Q: The target is a DUF3037 domain-containing protein from Gammaproteobacteria: MNRKVCKYSIIRFQPYADNGEFANIGIVLYVPTSQRLVYKILRPNQHERITDFFKPMNKDFFSNTIQMVQAELERIKNLLEQSAPIQVDLYNELIRPREDIIRYSENRVIVSTDTQKTVDFAKLCQLCDMEI

The starting nanobody, numbered sequentially, is: QVQLQESGGGLVQAGGSLRLSCAASGSISGMVFLGWYRQAPGKLRELVAAIWSLGRIIYADSVKGRFTISRDNAKNTVYLQMNSLKAEDTAVYYCNAYRVPDGKQYDYWGQGTQVTVSS

A model of the two together, with the target as the first chain:
Amino acid sequence: MNRKVCKYSIIRFQPYADNGEFANIGIVLYVPTSQRLVYKILRPNQHERITDFFKPMNKDFFSNTIQMVQAELERIKNLLEQSAPIQVDLYNELIRPREDIIRYSENRVIVSTDTQKTVDFAKLCQLCDMEI
Amino acid sequence: QVQLQESGGGLVQAGGSLRLSCAASGSISGMVFLGWYRQAPGKLRELVAAIWSLGRIIYADSVKGRFTISRDNAKNTVYLQMNSLKAEDTAVYYCNAYRVPDGKQYDYWGQGTQVTVSS
């Protein structure tokens, strides 16, 4: 049974920098040994929790932001799945701290087996839904 | 259909600078990924620098601190400023743009521009 290191970060929506308020909107998990990235994020139409918390907030602004994050994550996932070596640590660059409306929590590490990765991802998605 | 055209390549001495431009035939403001790749003879094409849809910028380790990627949405143009050029930077440089309208992936490539760094 080979134990594999998995990394994960919570996707945070922080539209206003001056008050420090944010909402957890998703999770990204990365498995370095297999170069697999998986994620779960709120759908663009799941905006009520966010727009109620950040008043006033345009629902189209939130929806468009989610779509852009999804497209970014899909591109990184596809680049990691290519067979050619990648000269850039794409996961680390994704989660690197920035002053932006989309931020990532500090990286966390879990150790799992291949069978356990599906269960661990499901647990992480459940925890994301429960944090607000 | 978006067309990409690179320019600004050429011959330069080691330590010199070049600025590459990539002009797009359409809007780049909705692109998820705008990037530069390079390919030297006998090597695989490699990512050099990229701008993501949310303004994230990444660089290959070999060019960090020497190259700067930028964009001008009003001119639909992406730039690569290359400073402190080395012989190993000699390659054909390709512009790449990527978007996902309505869930369909479109991956656009330029024809490339040659950069040759003499020692």
């Amino acid at each position: 049974m080979n134990r594999k290191v998995c990394k994960y970060s919570i996707i945070r929506f922080q539209p206003y920098a001056d008050n420090g308020e944010f909402a957890n909107i998703g999770i990204v998990l990365y498995v370095p040994t297999s170069q697999r990235l998986v994620y779960k994020i709120l759908r663009p139409n799941q905006h009520e929790r966010i727009t109620d918390f950040f008043k006033p907030m345009n629902k189209d602004f939130f929806s468009n932001t989610i779509q852009m994050v999804q497209a970014e994550l899909e591109r990184i996932k596809n680049l990691l799945e290519q067979s050619a070596p990648i000269q850039v640590d794409l996961y680390n660059e994704l989660i690197r701290p920035r002053e932006d409306i989309i931020r990532y929590s500090e990286n966390r590490v879990i150790v799992s087996t291949d069978t356990q990765k599906t269960v661990d991802f499901a647990k992480l998605c459940q925890l994301c839904d429960m944090e607000i | 259909q978006v067309q990409l055209q690179e320019s600004g390549g050429g011959l330069v001495q080691a330590g010199g600078s070049l600025r590459l431009s990539c002009a797009a035939s359409g809007s780049i403001s909705g692109m998820v990924f705008l990037g530069w790749y390079r390919q030297a003879p006998g090597k695989l094409r490699e990512l050099v620098a990229a701008i993501w849809s949310l303004g994230r910028i990444i660089y290959a380790d070999s060019v960090k601190g020497r190259f700067t990627i930028s964009r001008d949405n009003a001119k639909n143009t992406v730039y690569l400023q290359m400073n402190s050029l080395k012989a190993e930077d000699t390659a054909v440089y390709y512009c790449n743009a990527y978007r996902v309208p309505d869930g369909k992936q479109y991956d656009y490539w330029g024809q490339g521009t040659q950069v040759t760094v003499s020692s």

A: All structures and outcomes here are computed predictions, not measurements.

Q: The first mutant is S53M/R56L/I57M, in CDR2. S53 rests on target M68, and I57 only grazes the target. R56 forms a salt bridge with target E72, hydrogen bonds to the L94 and I102 backbones, and lies against the like-charged R98. What happens?

A: Predicted binding is essentially unchanged, so the starting design remains the parent. M53 keeps the M68 contact, and L56 lies against target E93, L94 and R98. Relief from charge repulsion may offset the lost polar bonds.

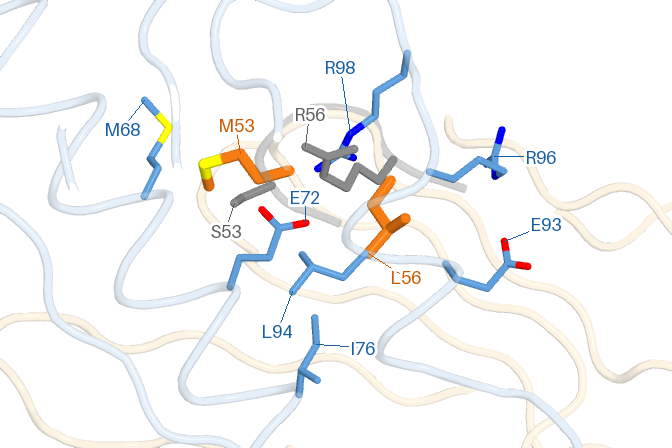
R56L and S53M near target M68, E72, L94 and R98, with old side chains gray, new ones orange and target residues blue. In every panel, a dashed line is a polar contact in that particular model; the text goes by what most predictions agree on, which may be fewer bonds.

Q: What about Y98W in CDR3, where the tyrosine packs against target R75?

A: It comes out ahead in the prediction and becomes the parent. W98 still meets R75, and its broader ring probably suits the arginine's flat, charged end. Binder S53 gains hydrogen bonds to target E72 and binder V32 now touches that glutamate, while binder D107 loses its salt bridge with R75.

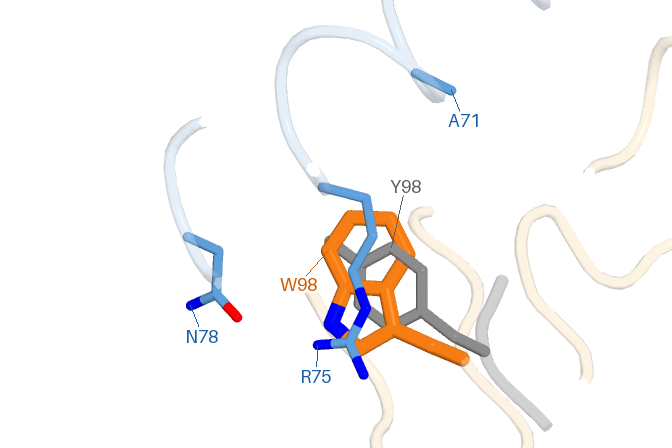
Y98W beside target A71, R75 and N78.

Q: S53H replaces the serine now hydrogen bonded to target E72. How does it fare?

A: It is a far poorer predicted binder, with no reliable placement on the target. A rigid ring may not fit where the small hydroxyl sat.

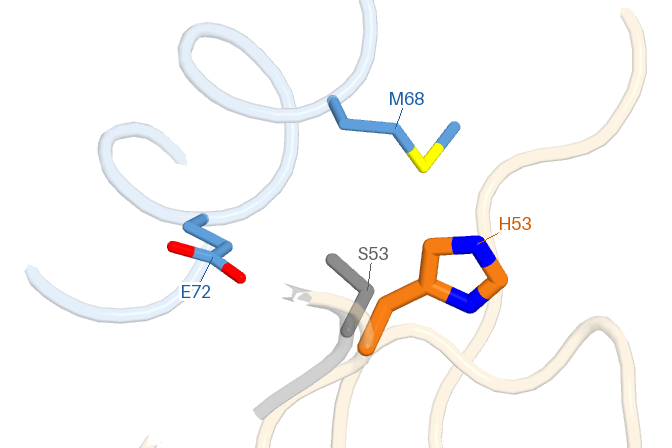
S53H beside target M68 and E72.

Q: Next is S53L/R56L/Q105K. S53 bonds to target E72, and CDR3's Q105 brushes target N78. R56 keeps its backbone bonds, lies against target R98 and Y104, and now pairs with D100.

A: The prediction hardly moves, and the parent stays. L53 contacts target M68, L56 contacts L94 and R98, and K105 only skims E74. Several links to E72 disappear, so nonpolar packing seems to compensate for polar bonds.

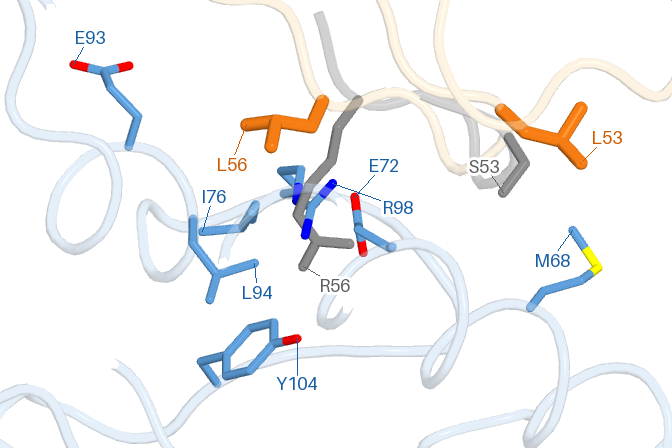
R56L and S53L near target M68, E72, L94 and R98.

Q: And R56S alone, replacing the arginine that reaches target L94, R98, D100, I102 and Y104?

A: Predicted binding is sharply reduced, and no convincing complex emerges. Serine probably gives up the arginine's bonds without supplying the packing that leucine offers.

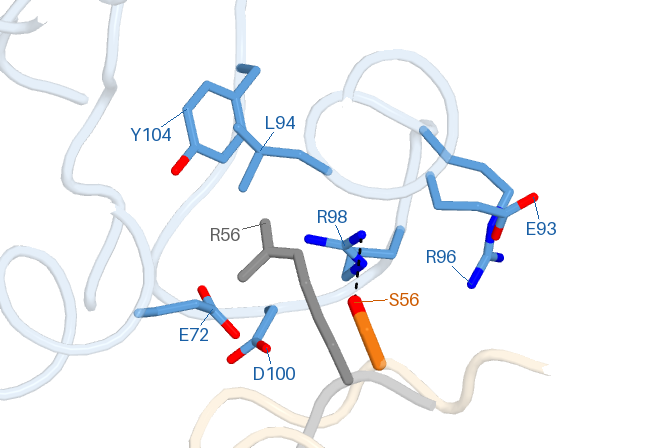
R56S near target L94, R98, D100 and Y104.

Q: Consider L54K/N96E/W98E. CDR2's L54 nestles among target M68, V69, E72 and I102. In CDR3, N96 hydrogen bonds to target R75 and W98 lies against it.

A: This mutant underperforms badly in silico, without a dependable binding mode. Glutamates might seem natural partners for R75, but the aromatic surface is lost and lysine enters a largely greasy patch. The three effects cannot be separated.

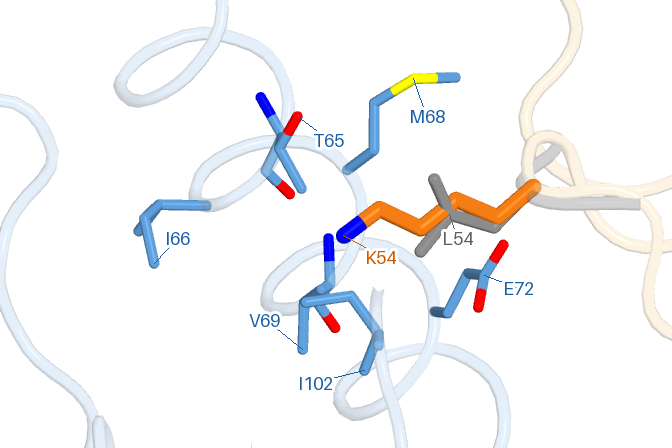
L54K overlaid on the parent's pose, near target M68, V69, E72 and I102.

Q: What does D107N do? This CDR3 aspartate now makes only marginal contact with target R75.

A: The modelled interaction gets much weaker, and the nanobody finds no clear position. So faint a contact does not explain that, though the charge might attract R75 from a distance or support the loop.

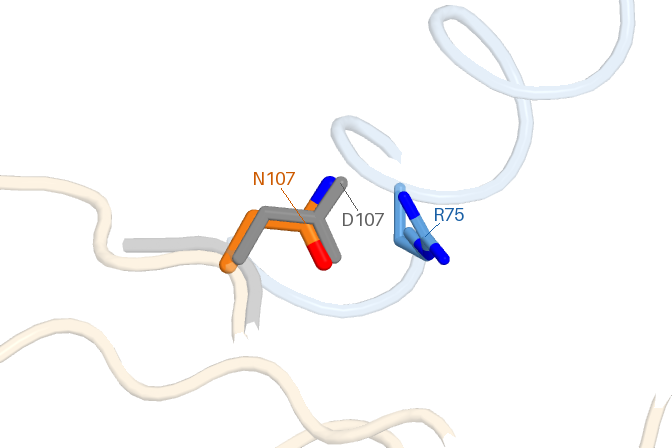
D107N overlaid on the parent's pose, near target R75.

Q: How about V32T/S53R/R56L? CDR1's V32 touches target A71 and E72, S53 bonds to E72, and R56 reaches the target's L94, R98 and D100.

A: Predicted binding is improved, making this the new parent. T32 keeps A71, R53 lies against M68, and L56 against L94 and R98. Binder L54 loses its backbone bond to E72 and its contact with target I102. Earlier mutants containing R56L were neutral, so T32 or R53 may contribute, but neither is isolated.

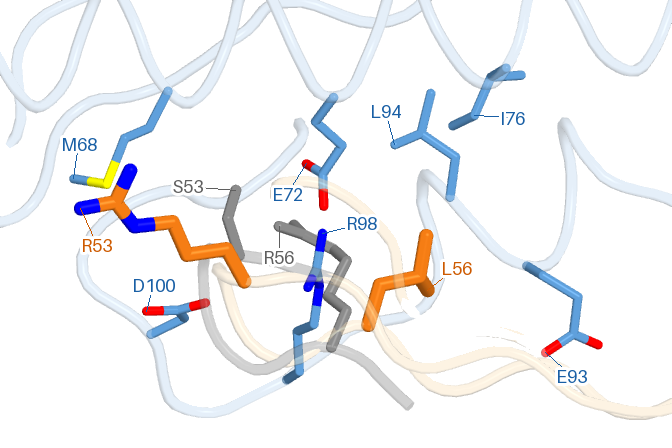
R56L and S53R near target M68, E72, L94 and R98.

Q: L54F/L56S/I58T changes three CDR2 residues. L54 touches target M68, V69 and E72, L56 touches L94 and R98, and I58 touches E93.

A: It falls far behind in the prediction, and the nanobody shifts. F54 now meets target R98, S56 hydrogen bonds to E93, and T58 has no lasting partner. Binder T32 loses target A71, while binder F33 and Y37 lose R75. The aliphatic trio probably helps hold the orientation.

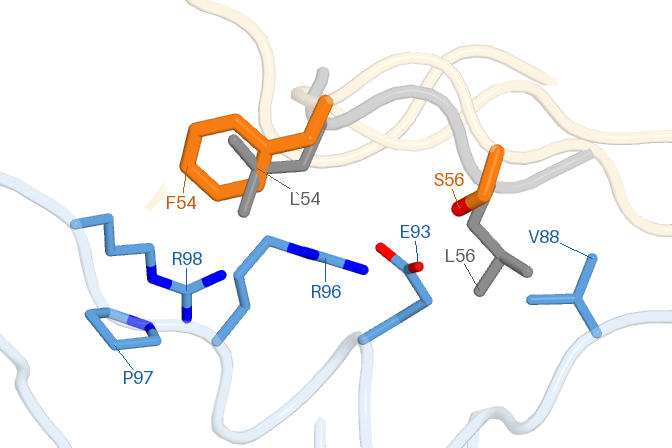
L54F and L56S, with the parent overlaid, near target E93 and R98.

Q: What of N96V, at the asparagine that hydrogen bonds to target R75?

A: It is a much poorer predicted binder, with no trustworthy pose. Valine's side chain cannot accept a hydrogen bond, which probably leaves the arginine short of a partner.

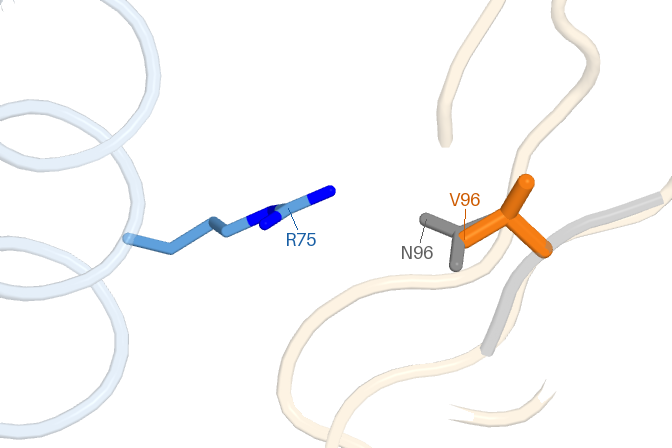
N96V overlaid on the parent's pose, near target R75.

Q: Take T32R/F33Y/I57T. In CDR1, T32 sits on target A71 and F33 on R75, while CDR2's I57 skims target E93.

A: Predicted binding drops steeply, leaving the placement uncertain. An arginine or an added hydroxyl could crowd the target helix, but no single mutation can be blamed.

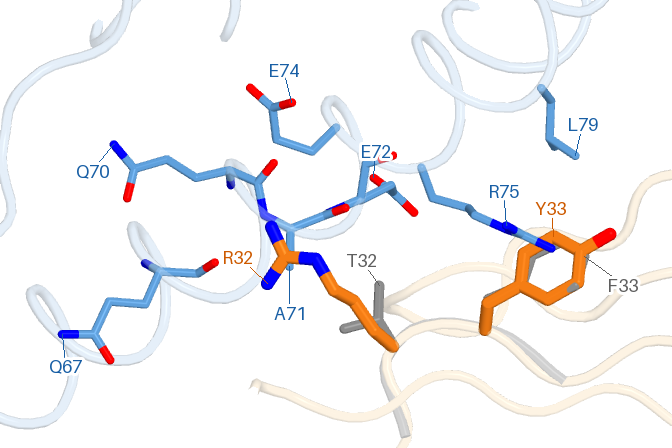
T32R and F33Y overlaid on the parent's pose, near target A71, R75 and L79.

Q: And L56T/I58F/V100Q? L56 contacts target L94 and R98, I58 contacts E93, and CDR3's V100 contacts A71.

A: The modelled interaction becomes far weaker, with no settled arrangement. Another short, polar residue at binder position 56 fits the trouble seen with serine, though the other mutations may matter as much.

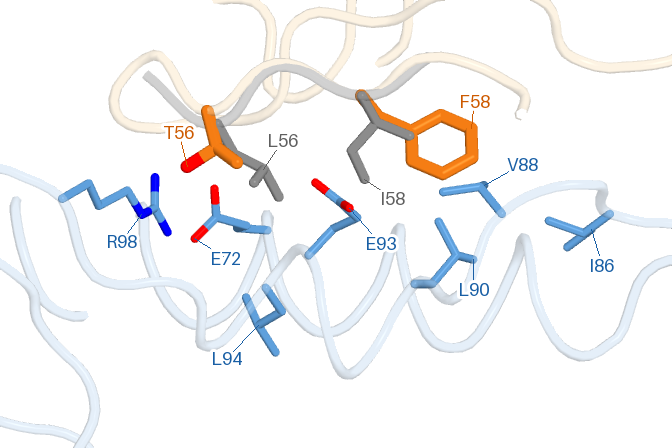
L56T and I58F overlaid on the parent's pose, near target V88, E93, L94 and R98.

Q: R53I swaps the arginine lying against target M68. What follows?

A: Predicted binding is about the same, so the parent keeps R53. Isoleucine also meets M68, suggesting that this contact needs a hydrocarbon surface more than a charge.

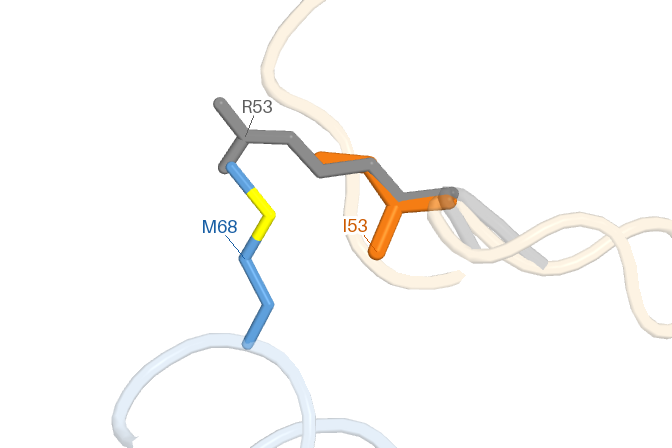
R53I beside target M68.

Q: How does F33M fare, replacing the ring against target R75?

A: It underperforms by a wide margin in silico. M33 still touches R75, so contact alone seems insufficient. A flat aromatic face probably supports the arginine better than a flexible chain.

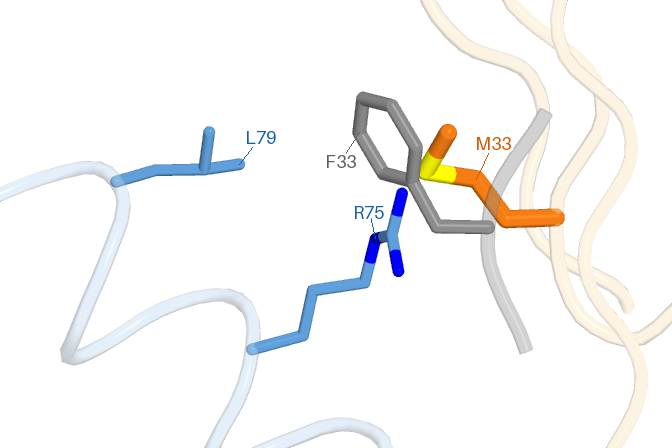
F33M beside target R75 and L79.

Q: What about W52F? This CDR2 tryptophan spans target E72, R75, I76 and L79.

A: This is a better predicted binder and takes over as parent. F52 keeps E72, R75 and I76, while binder F33 picks up L79. The smaller ring may let the two aromatics fit the helix more snugly.

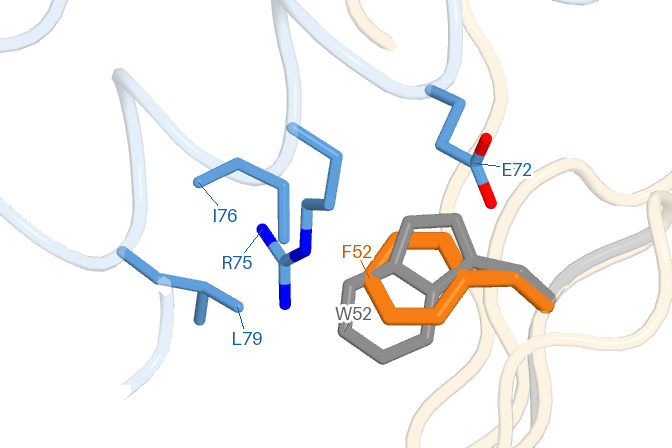
W52F beside target E72, R75, I76 and L79.

Q: And F52N, at that ring against target E72, R75 and I76?

A: It comes out far behind in the prediction, with no credible docking. A small polar amide probably cannot cover the surface that either aromatic did.

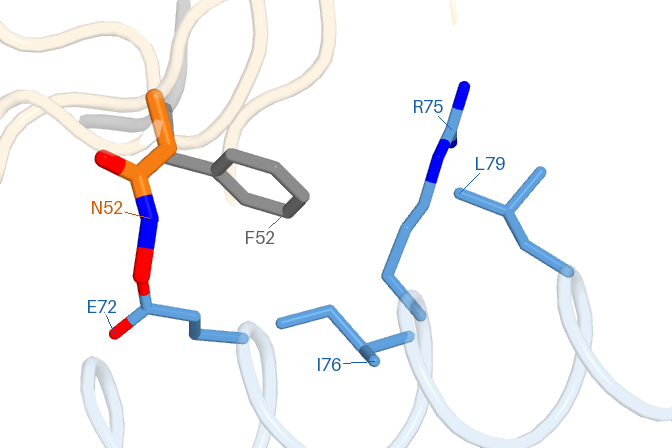
F52N beside target E72, R75, I76 and L79.

Q: Which design is best overall?

A: The one carrying V32T/W52F/S53R/R56L/Y98W. It is a far better predicted binder than the start, though its modelled interface is only moderately certain.

Its sequence is: QVQLQESGGGLVQAGGSLRLSCAASGSISGMTFLGWYRQAPGKLRELVAAIFRLGLIIYADSVKGRFTISRDNAKNTVYLQMNSLKAEDTAVYYCNAWRVPDGKQYDYWGQGTQVTVSS

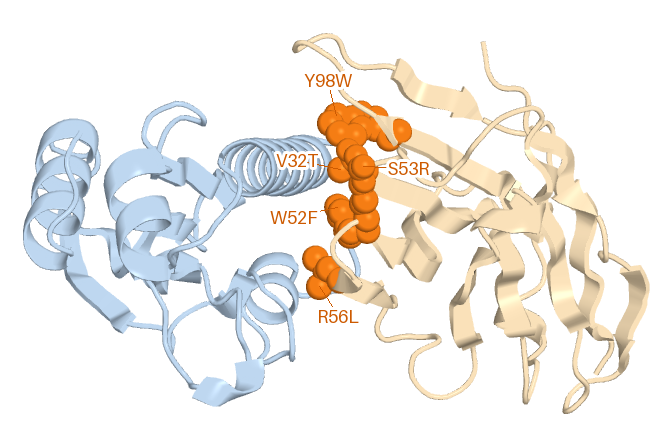
The final complex, with the target pale blue, the nanobody pale orange and side chains that differ from the start as orange spheres.

Q: What does this target want from a binder?

A: The predictions favor surrounding target R75 with aromatics, binder F33, F52 and W98, and with hydrogen bonds from N96 and framework Y37. Binder D107 is worth keeping despite its faint contact.

They also favor aliphatic CDR2 residues: L54 against target M68 and V69, L56 against L94 and R98, and I58 against V88 and L90, although L54 and I58 were changed only in combinations. Binder position 53 accepts arginine or isoleucine against M68, and compact T32 and V100 cover target A71. In the final model, framework L44, D61 and K64 also meet target A84, Q87 and E93, respectively, but were never varied.

The predictions argue against giving up the rings at binder positions 33 and 52, the hydrogen bond at 96 or the charge at 107, and against histidine at 53 or a short polar residue at 56.